# Designing a minibinder against a Candida glabrata protein

The target is a protein from the entry "Candida glabrata strain CBS138 chromosome K complete sequence".

Target sequence: MVLEVVRNLLDEDINCASRRKSLIIVLGYDARSKLESLKNYKDEPLTVNSILRSRRDVHVLFLNSLQYIFMYLIKLEVQPDSHTHLVIYGLDSLINEMCQEDSLDLNQVRAANLIFQTAYRVSRQNQLQEVLFIAYDQKKWDKLEPLRKYWQEVC

Starting binder sequence: MSFFFNFSEDDEDNDDEMRKLMKEMMKILLKKLEKSGSGSGSLISKLKKAIDENDDSFKDAFEDLFLNEPSTLSIQSLREIFKQYVKKKKQ

A model of the two together, with the target as the first chain:
């Protein structure tokens, strides 16, 4: 799943005229490790890294906590930049670290609502072309998807 | 903060800049809690100690504000505080 999104962002050379600029926020150690293992999968880790460096249109940010992604989103809301696409990978992993039960507890719901609300406000204020959340673990993500849809609609 | 890494290998720099921002936000929050009297004495004490930069209790205090203690601060109020702080740094 994340492979297809990253590949699509990297393969859109014809979009240089459209000025696509993507920010990919990778949340937590698990998501980071998975993305980094993709570098080595093709036996040319420099090739993927070189494409990302040479494109200037795809930026990757690694953050390890919910408060850091929240703070960064607030920064984006107040200081818009030139990115047109926002990709957030692995929010489900950070939410699951708070409580590892089958249903979300109140604190997990509050944290997810905080992140979704802020992300979609950033999208509206910066007129982003797309905000995309990518699951690390689809089972954990399925619990968050109703909250994400709600904030997508009301923002 | 514009910490874009074109596939950066050093994630400590991202966290260090976010930690600085968090600390400044918590100083502002501490002032508001002290003036209003609405924070618990334990939280206020934790925040005061963490300002010495010797303590990672800022993360715990942030969680106490949102997750463990029914706060008079709503999510909207906290967003407003953060926006004001970021605007100040912009100027």
């Amino acid at each position: 799943m994340v492979l297809e999104v990253v590949r699509n962002l990297l393969d859109e050379d014809i979009n240089c005229a459209s000025r696509r600029k993507s920010l990919i926020i990778v949340l937590g150690y698990d998501a980071r490790s998975k993305l980094e293992s993709l570098k080595n999968y093709k036996d040319e880790p420099l090739t993927v890294n070189s494409i990302l460096r040479s494109r200037r249109d795809v930026h990757v940010l690694f953050l390890n906590s919910l408060q850091y992604i929240f703070m960064y989103l607030i920064k984006l809301e107040v200081q818009p930049d030139s990115h047109t696409h926002l990709v957030i990978y692995g929010l489900d992993s950070l939410i699951n670290e708070m409580c590892q039960e089958d249903s979300l507890d109140l604190n997990q719901v509050r944290a997810a609502n905080l992140i979704f609300q802020t992300a979609y406000r950033v999208s509206r204020q910066n007129q982003l072309q797309e905000v995309l959340f990518i699951a690390y673990d689809q089972k954990k993500w399925d619990k968050l998807e109703p909250l994400r849809k709600y904030w997508q609609e009301v923002c | 903060m514009s910490f874009f890494f074109n596939f950066s290998e050093d994630d400590e720099d991202n966290d260090d800049e976010m930690r600085k921002l968090m600390k400044e936000m918590m100083k502002i929050l501490l002032k508001k809690l002290e003036k209003s009297g609405s924070g618990s004495g334990s939280l206020i004490s934790k925040l005061k100690k963490a300002i010495d930069e010797n303590d990672d209790s800022f993360k715990d205090a942030f969680e106490d504000l949102f997750l463990n203690e029914p706060s008079t601060l709503s999510i909207q109020s906290l967003r407003e505080i953060f926006k004001q702080y970021v605007k100040k740094k912009k100027q």

All structures and binding outcomes described here are computed predictions, not laboratory measurements.

## Candidate 1

What does substituting Glu9 to Pro do to the starting binder, the initial template?

Predicted affinity is essentially unchanged, and the template stays. Neither residue at this helix 1 position holds a steady contact with the target. Elsewhere, binder Phe66 gains contact with target Phe70, while binder Lys59 loses contact with target Gln67.

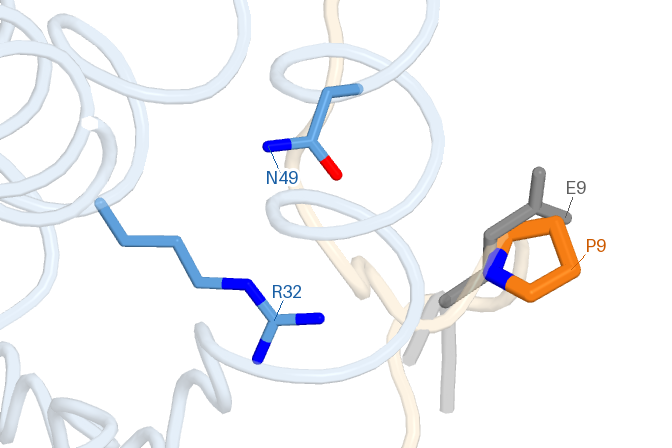
Glu9 to Pro, with the old side chain in gray, the new one in orange, and target Arg32 and Asn49 in blue. Dashes in these pictures mark polar contacts in a single prediction; the text goes by what most predictions agree on, which may be fewer bonds.

## Candidate 2

How does the binder respond to Phe82 to Tyr in helix 4?

Predicted affinity increases greatly, and this candidate becomes the template. Phenylalanine rests against target Met71 and Ile74. In a shifted pose, tyrosine meets target Lys75, Val78 and Gln79, and hydrogen bonds to Gln79.

A ring with a hydroxyl plausibly suits this partly polar patch. New contacts elsewhere may also contribute: binder Asp15 hydrogen bonds to the backbone of target Asn64, and binder Phe66 and Ile75 reach target Phe70.

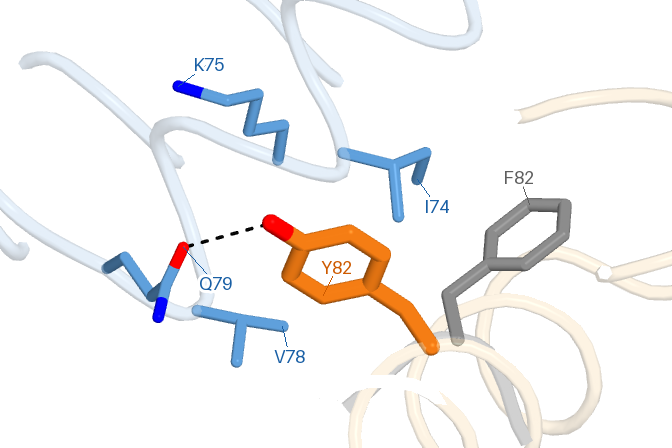
Phe82 to Tyr beside target Ile74, Lys75, Val78 and Gln79, with the old binder overlaid on the new pose.

## Candidate 3

What follows from Asp15 to Ser in binder helix 1?

The substitution is predicted to weaken binding, so Asp15 stays. Aspartate hydrogen bonds to both the backbone and the side chain of target Asn64. Serine keeps the side-chain bond and the contact with target Tyr68 but loses the backbone bond, perhaps because one short hydroxyl cannot replace two carboxylate oxygens. Binder Leu67 also parts from target Ala111.

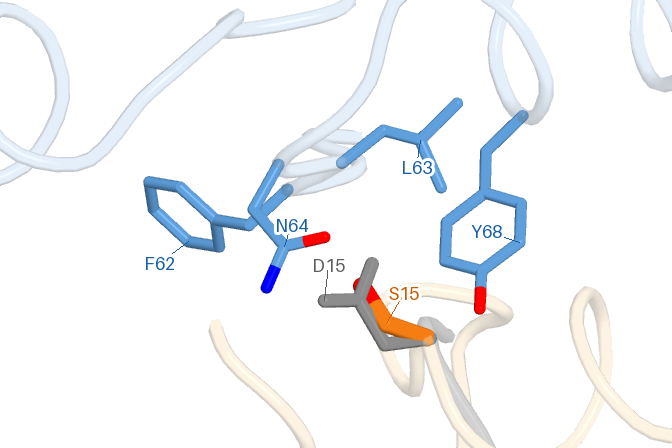
Asp15 to Ser with target Phe62, Leu63, Asn64 and Tyr68.

## Candidate 4

What is the effect of Lys59 to Met in binder helix 3?

The predicted effect is neutral, leaving the template in place. Lysine touches target Tyr68 and hydrogen bonds through its backbone to target Gln67. Methionine lies against both without that bond, while binder Leu67 loses packing against target Arg110 and Ala111.

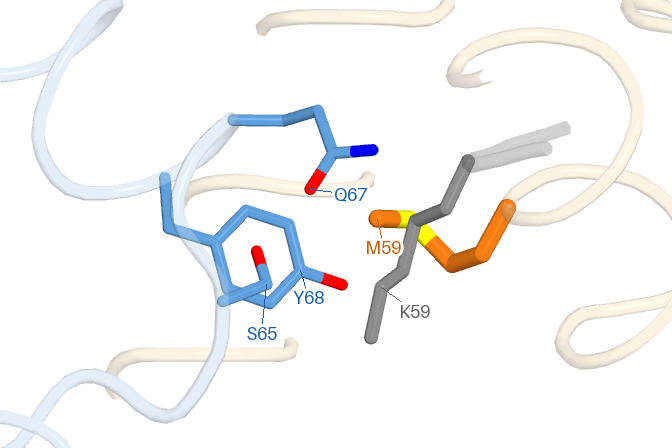
Lys59 to Met with target Ser65, Gln67 and Tyr68.

## Candidate 5

How does Asn14 to Asp in binder helix 1 compare with the template?

This candidate is predicted to bind better and becomes the template. Both residues touch target Leu61 and hydrogen bond to the backbone of target Phe62. The pose shifts, and binder Phe5 leaves target Leu35. These contacts do not explain the gain, though the added negative charge may play a part.

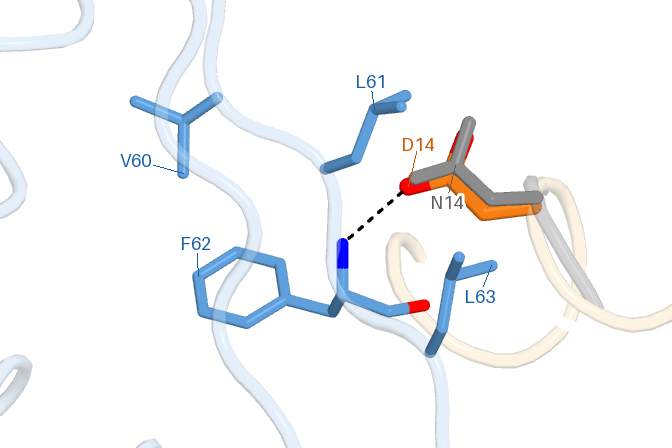
Asn14 to Asp with target Val60, Leu61, Phe62 and Leu63.

## Candidate 6

What happens when binder helix 1 takes both Asp15 to Ala and Arg19 to Gly?

Predicted affinity decreases sharply, and neither substitution is kept. Alanine still touches target Tyr68 but loses both hydrogen bonds to target Asn64. Glycine gives up nearly all of arginine's contact with that tyrosine and may also loosen the helix. The cost cannot be assigned to either substitution alone.

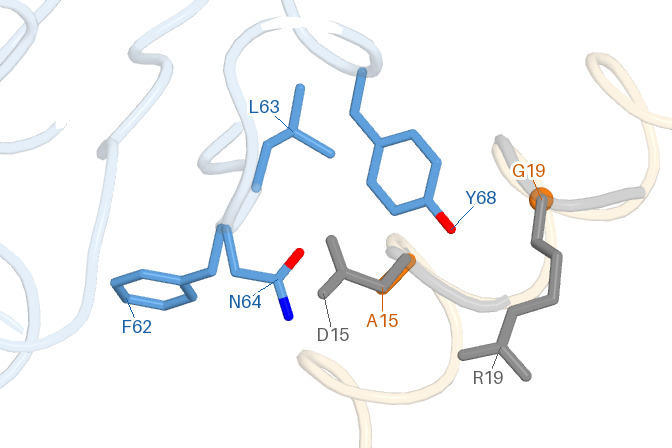
Asp15 to Ala and Arg19 to Gly with target Phe62, Leu63, Asn64 and Tyr68.

## Candidate 7

What comes of pairing Ile75 to Pro with Arg79 to Lys in binder helix 4?

The pair is predicted to strengthen binding, and both enter the template. Proline keeps isoleucine's contacts with target Phe70 and Leu114. Lysine, like arginine, forms a salt bridge with target Glu77, touches target Val78 and sits near the like charge of target Arg121, but it also reaches target Ile74.

Binder Tyr82 gains target Met71, while binder Phe62, Glu63 and Leu67 lose contacts. A closer fit of helix 4 may be responsible, but neither substitution is tested alone.

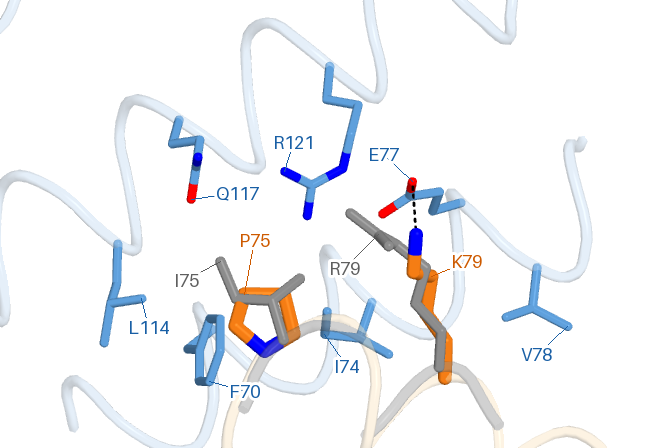
Ile75 to Pro and Arg79 to Lys with target Phe70, Ile74, Glu77, Val78, Leu114 and Arg121.

## Candidate 8

How does Phe7 to Ile in binder helix 1 fare?

It is predicted to bind about as well as the template, which stays. Phenylalanine only grazes target Ser50, and isoleucine has no lasting contact, so there seems little to lose. A new hydrogen bond from binder Lys59 to the backbone of target Asn64 brings no evident benefit.

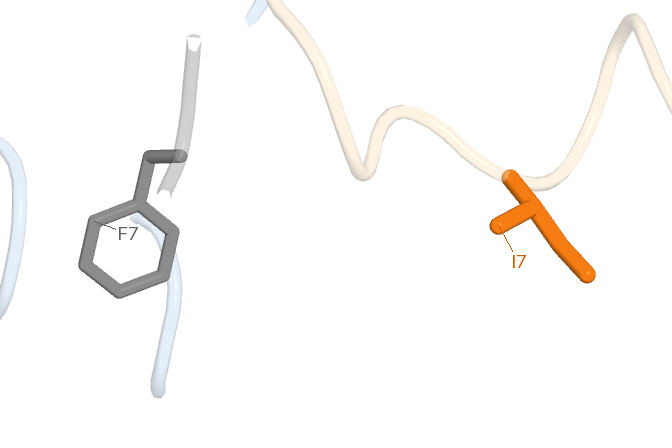
Phe7 to Ile, with the old binder overlaid on the new pose and no target residue near enough to draw.

## Candidate 9

What does Tyr82 to Thr do in binder helix 4?

The predicted effect is strongly negative, so Tyr82 remains. Threonine still touches target Lys75 and Val78 but loses target Met71 and Gln79, including the hydrogen bond. The pose shifts, and binder Phe4 meets target Lys75. A hydroxyl alone appears insufficient without the reach and surface of the ring.

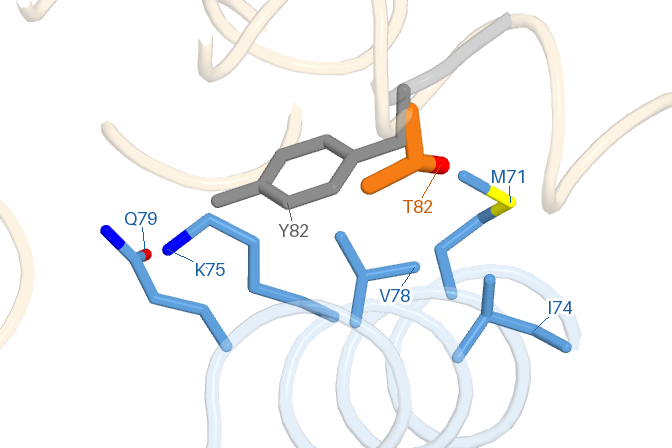
Tyr82 to Thr with target Met71, Ile74, Lys75, Val78 and Gln79.

## Candidate 10

What is the result of Leu78 to Lys in binder helix 4?

This candidate is far inferior by the score and is set aside. Leucine sits against target Phe70, whereas the lysine variant cannot be placed reliably on the target, so its contacts are unknown. One likely reason is the cost of putting a charge into a hydrophobic contact.

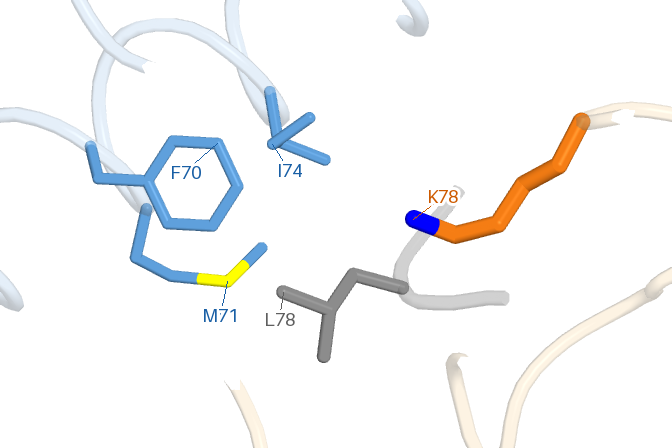
Leu78 to Lys, overlaid on the earlier design's pose, with target Phe70, Met71 and Ile74.

## Candidate 11

How does Asn6 to Glu in binder helix 1 affect the prediction?

Predicted affinity holds about level, and the template is retained. Neither asparagine nor glutamate engages the target consistently, so the new charge appears to have no partner.

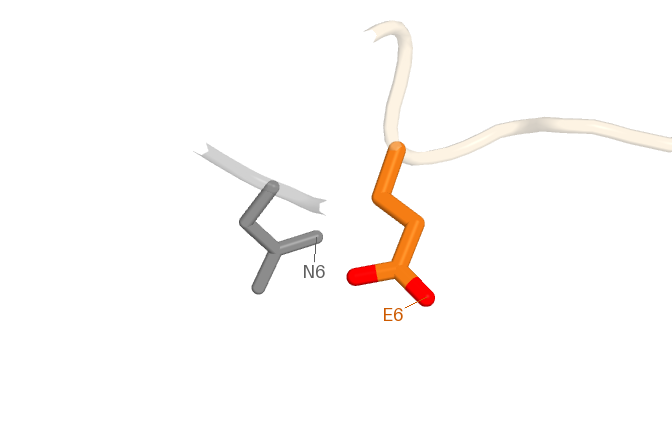
Asn6 to Glu, with the old binder overlaid on the new pose and no target residue within drawing range.

## Candidate 12

What happens with Lys59 to Ile in binder helix 3?

The candidate is comparable by the score and is not adopted. In the current template, lysine only brushes target Asn64, Ser65 and Gln67. Isoleucine settles against target Ser65, Gln67 and Tyr68, and the backbone of binder Phe66 gains a hydrogen bond to target Arg110. As with methionine, extra packing here brings no predicted advantage.

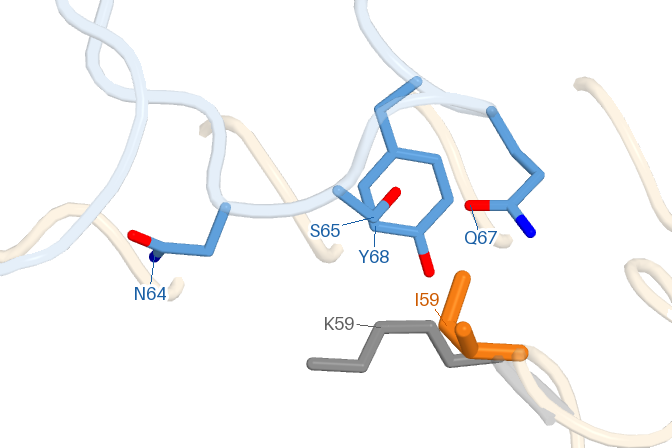
Lys59 to Ile with target Asn64, Ser65, Gln67 and Tyr68.

## Candidate 13

How does the binder respond to Met18 to Asp in helix 1?

It is predicted to bind much worse, so Met18 stays. Methionine nestles against target Tyr68, Met71 and Tyr72, whereas aspartate only skims target Leu61, Leu63, Tyr68 and Tyr72. A short, charged side chain probably suits this hydrophobic patch poorly. The pose shifts, and although binder Phe5 and Phe7 find new contacts, binder Asp14 and Asp15 lose their hydrogen bonds to the target.

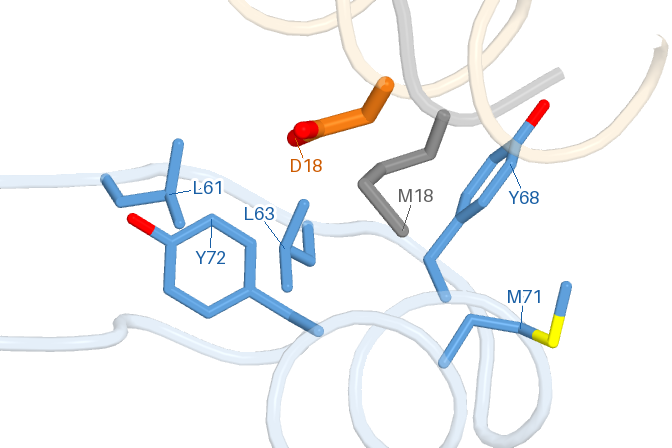
Met18 to Asp with target Leu61, Leu63, Tyr68, Met71 and Tyr72.

## Candidate 14

What follows from combining Asp15 to Leu in binder helix 1 with Lys79 to Leu in helix 4?

Predicted affinity decreases, and the template keeps both charged residues. Leu15 touches target Phe62, Leu63, Asn64 and Tyr68 but lacks aspartate's hydrogen bonds. Leu79 still meets target Glu77 and Val78 but loses the salt bridge and the contact with target Ile74.

The pose shifts, bringing the binder's N-terminus onto the target and removing binder Asp14's hydrogen bond. Added packing apparently fails to replace the polar contacts, though each substitution's share is unknown.

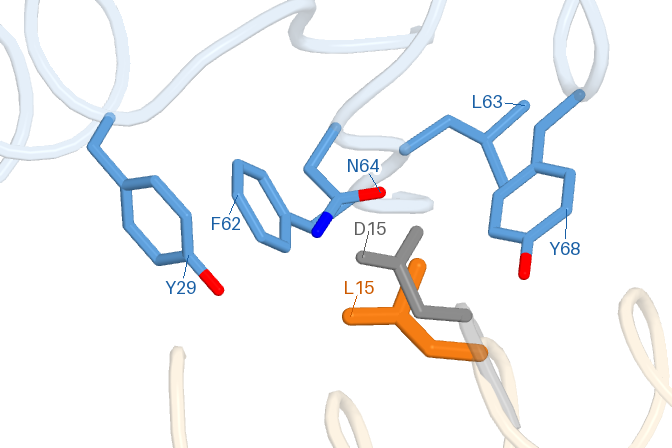
Asp15 to Leu with target Tyr29, Phe62, Leu63, Asn64 and Tyr68.

## Candidate 15

What is the effect of Leu73 to Gly in a binder loop?

The predicted effect is negative, and Leu73 is retained. Leucine makes only glancing contact with target Phe70, and glycine makes no steady contact. Binder Tyr82 loses target Met71, while binder Leu67 gains packing against target Arg110. Direct contacts explain little, but a more flexible loop might position helix 4 less well.

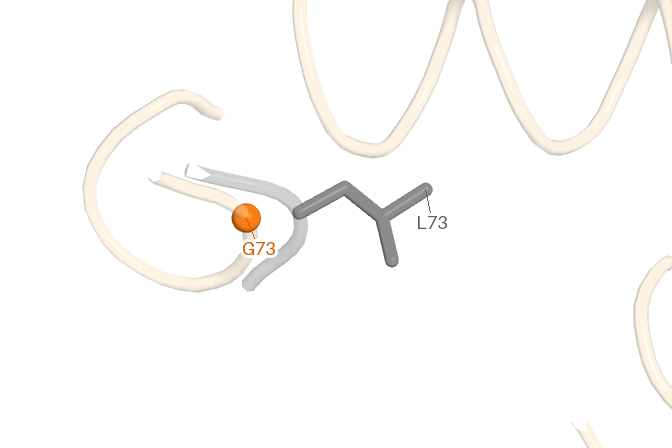
Leu73 to Gly, with no target residue close enough to show.

## Candidate 16

How do Leu43 to Ile in binder helix 2 and Phe66 to Met in helix 3 fare together?

Predicted binding is about the same, and neither is carried forward. Position 43 has no steady target contact in either form. Methionine keeps phenylalanine's contacts with target Phe70 and Leu114 but loses target Ala111, which binder Leu67 picks up. Other contacts come and go, possibly balancing out.

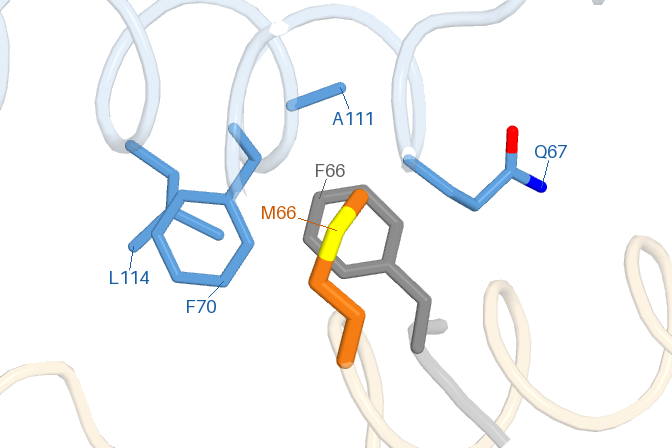
Phe66 to Met with target Gln67, Phe70, Ala111 and Leu114.

## Candidate 17

What does Ser2 to Asp do in the binder's N-terminal loop?

It leaves predicted affinity essentially unchanged, and the template stands. Neither residue has a stable target contact. The backbone of binder Leu67 loses its hydrogen bond to target Arg110 at no apparent cost.

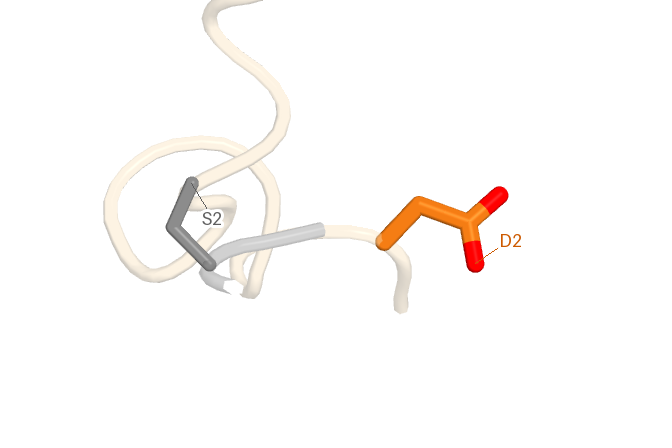
Ser2 to Asp, with the old binder overlaid on the new pose and no target residue near enough to show.

## What the predictions favor

The best design overall is candidate 7, which carries Asn14 to Asp, Ile75 to Pro, Arg79 to Lys and Phe82 to Tyr. It is predicted to bind far better than the starting binder, and its interface is modelled with confidence.

Final binder sequence: MSFFFNFSEDDEDDDDEMRKLMKEMMKILLKKLEKSGSGSGSLISKLKKAIDENDDSFKDAFEDLFLNEPSTLSPQSLKEIYKQYVKKKKQ

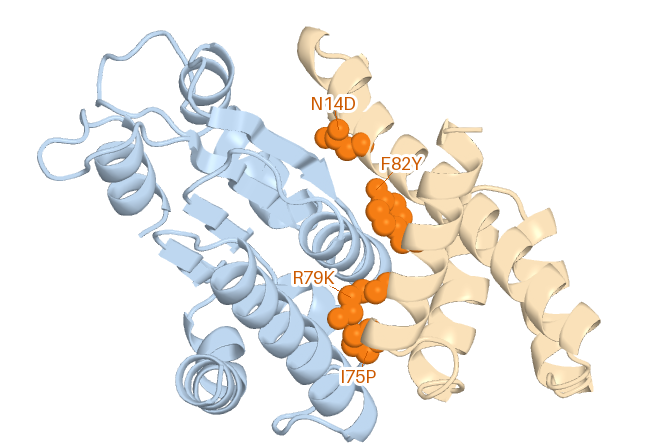
The whole final complex, with the target in pale blue, the binder in pale orange and side chains that differ from the start as orange spheres.

The predictions favor a hydrophobic center flanked by well-placed polar groups. On binder helix 1, they favor a long nonpolar side chain, Met18, against target Tyr68, Met71 and Tyr72. Beside it, aspartates at binder positions 14 and 15 hydrogen bond to target Phe62 and Asn64, respectively.

On helix 4, they favor tyrosine at position 82, which combines broad packing with a hydrogen bond to target Gln79, and nonpolar Leu78 against target Phe70. Binder Pro75 and Lys79 are favored as a pair, with proline against target Phe70 and Leu114 and lysine forming a salt bridge with target Glu77.

The predictions argue against charges at binder positions 18 and 78, a short side chain at 82, glycine at 73, and giving up Asp15's hydrogen bonds. The substitutions tried at positions 2, 6, 7, 9 and 59, and jointly at 43 and 66, make little predicted difference.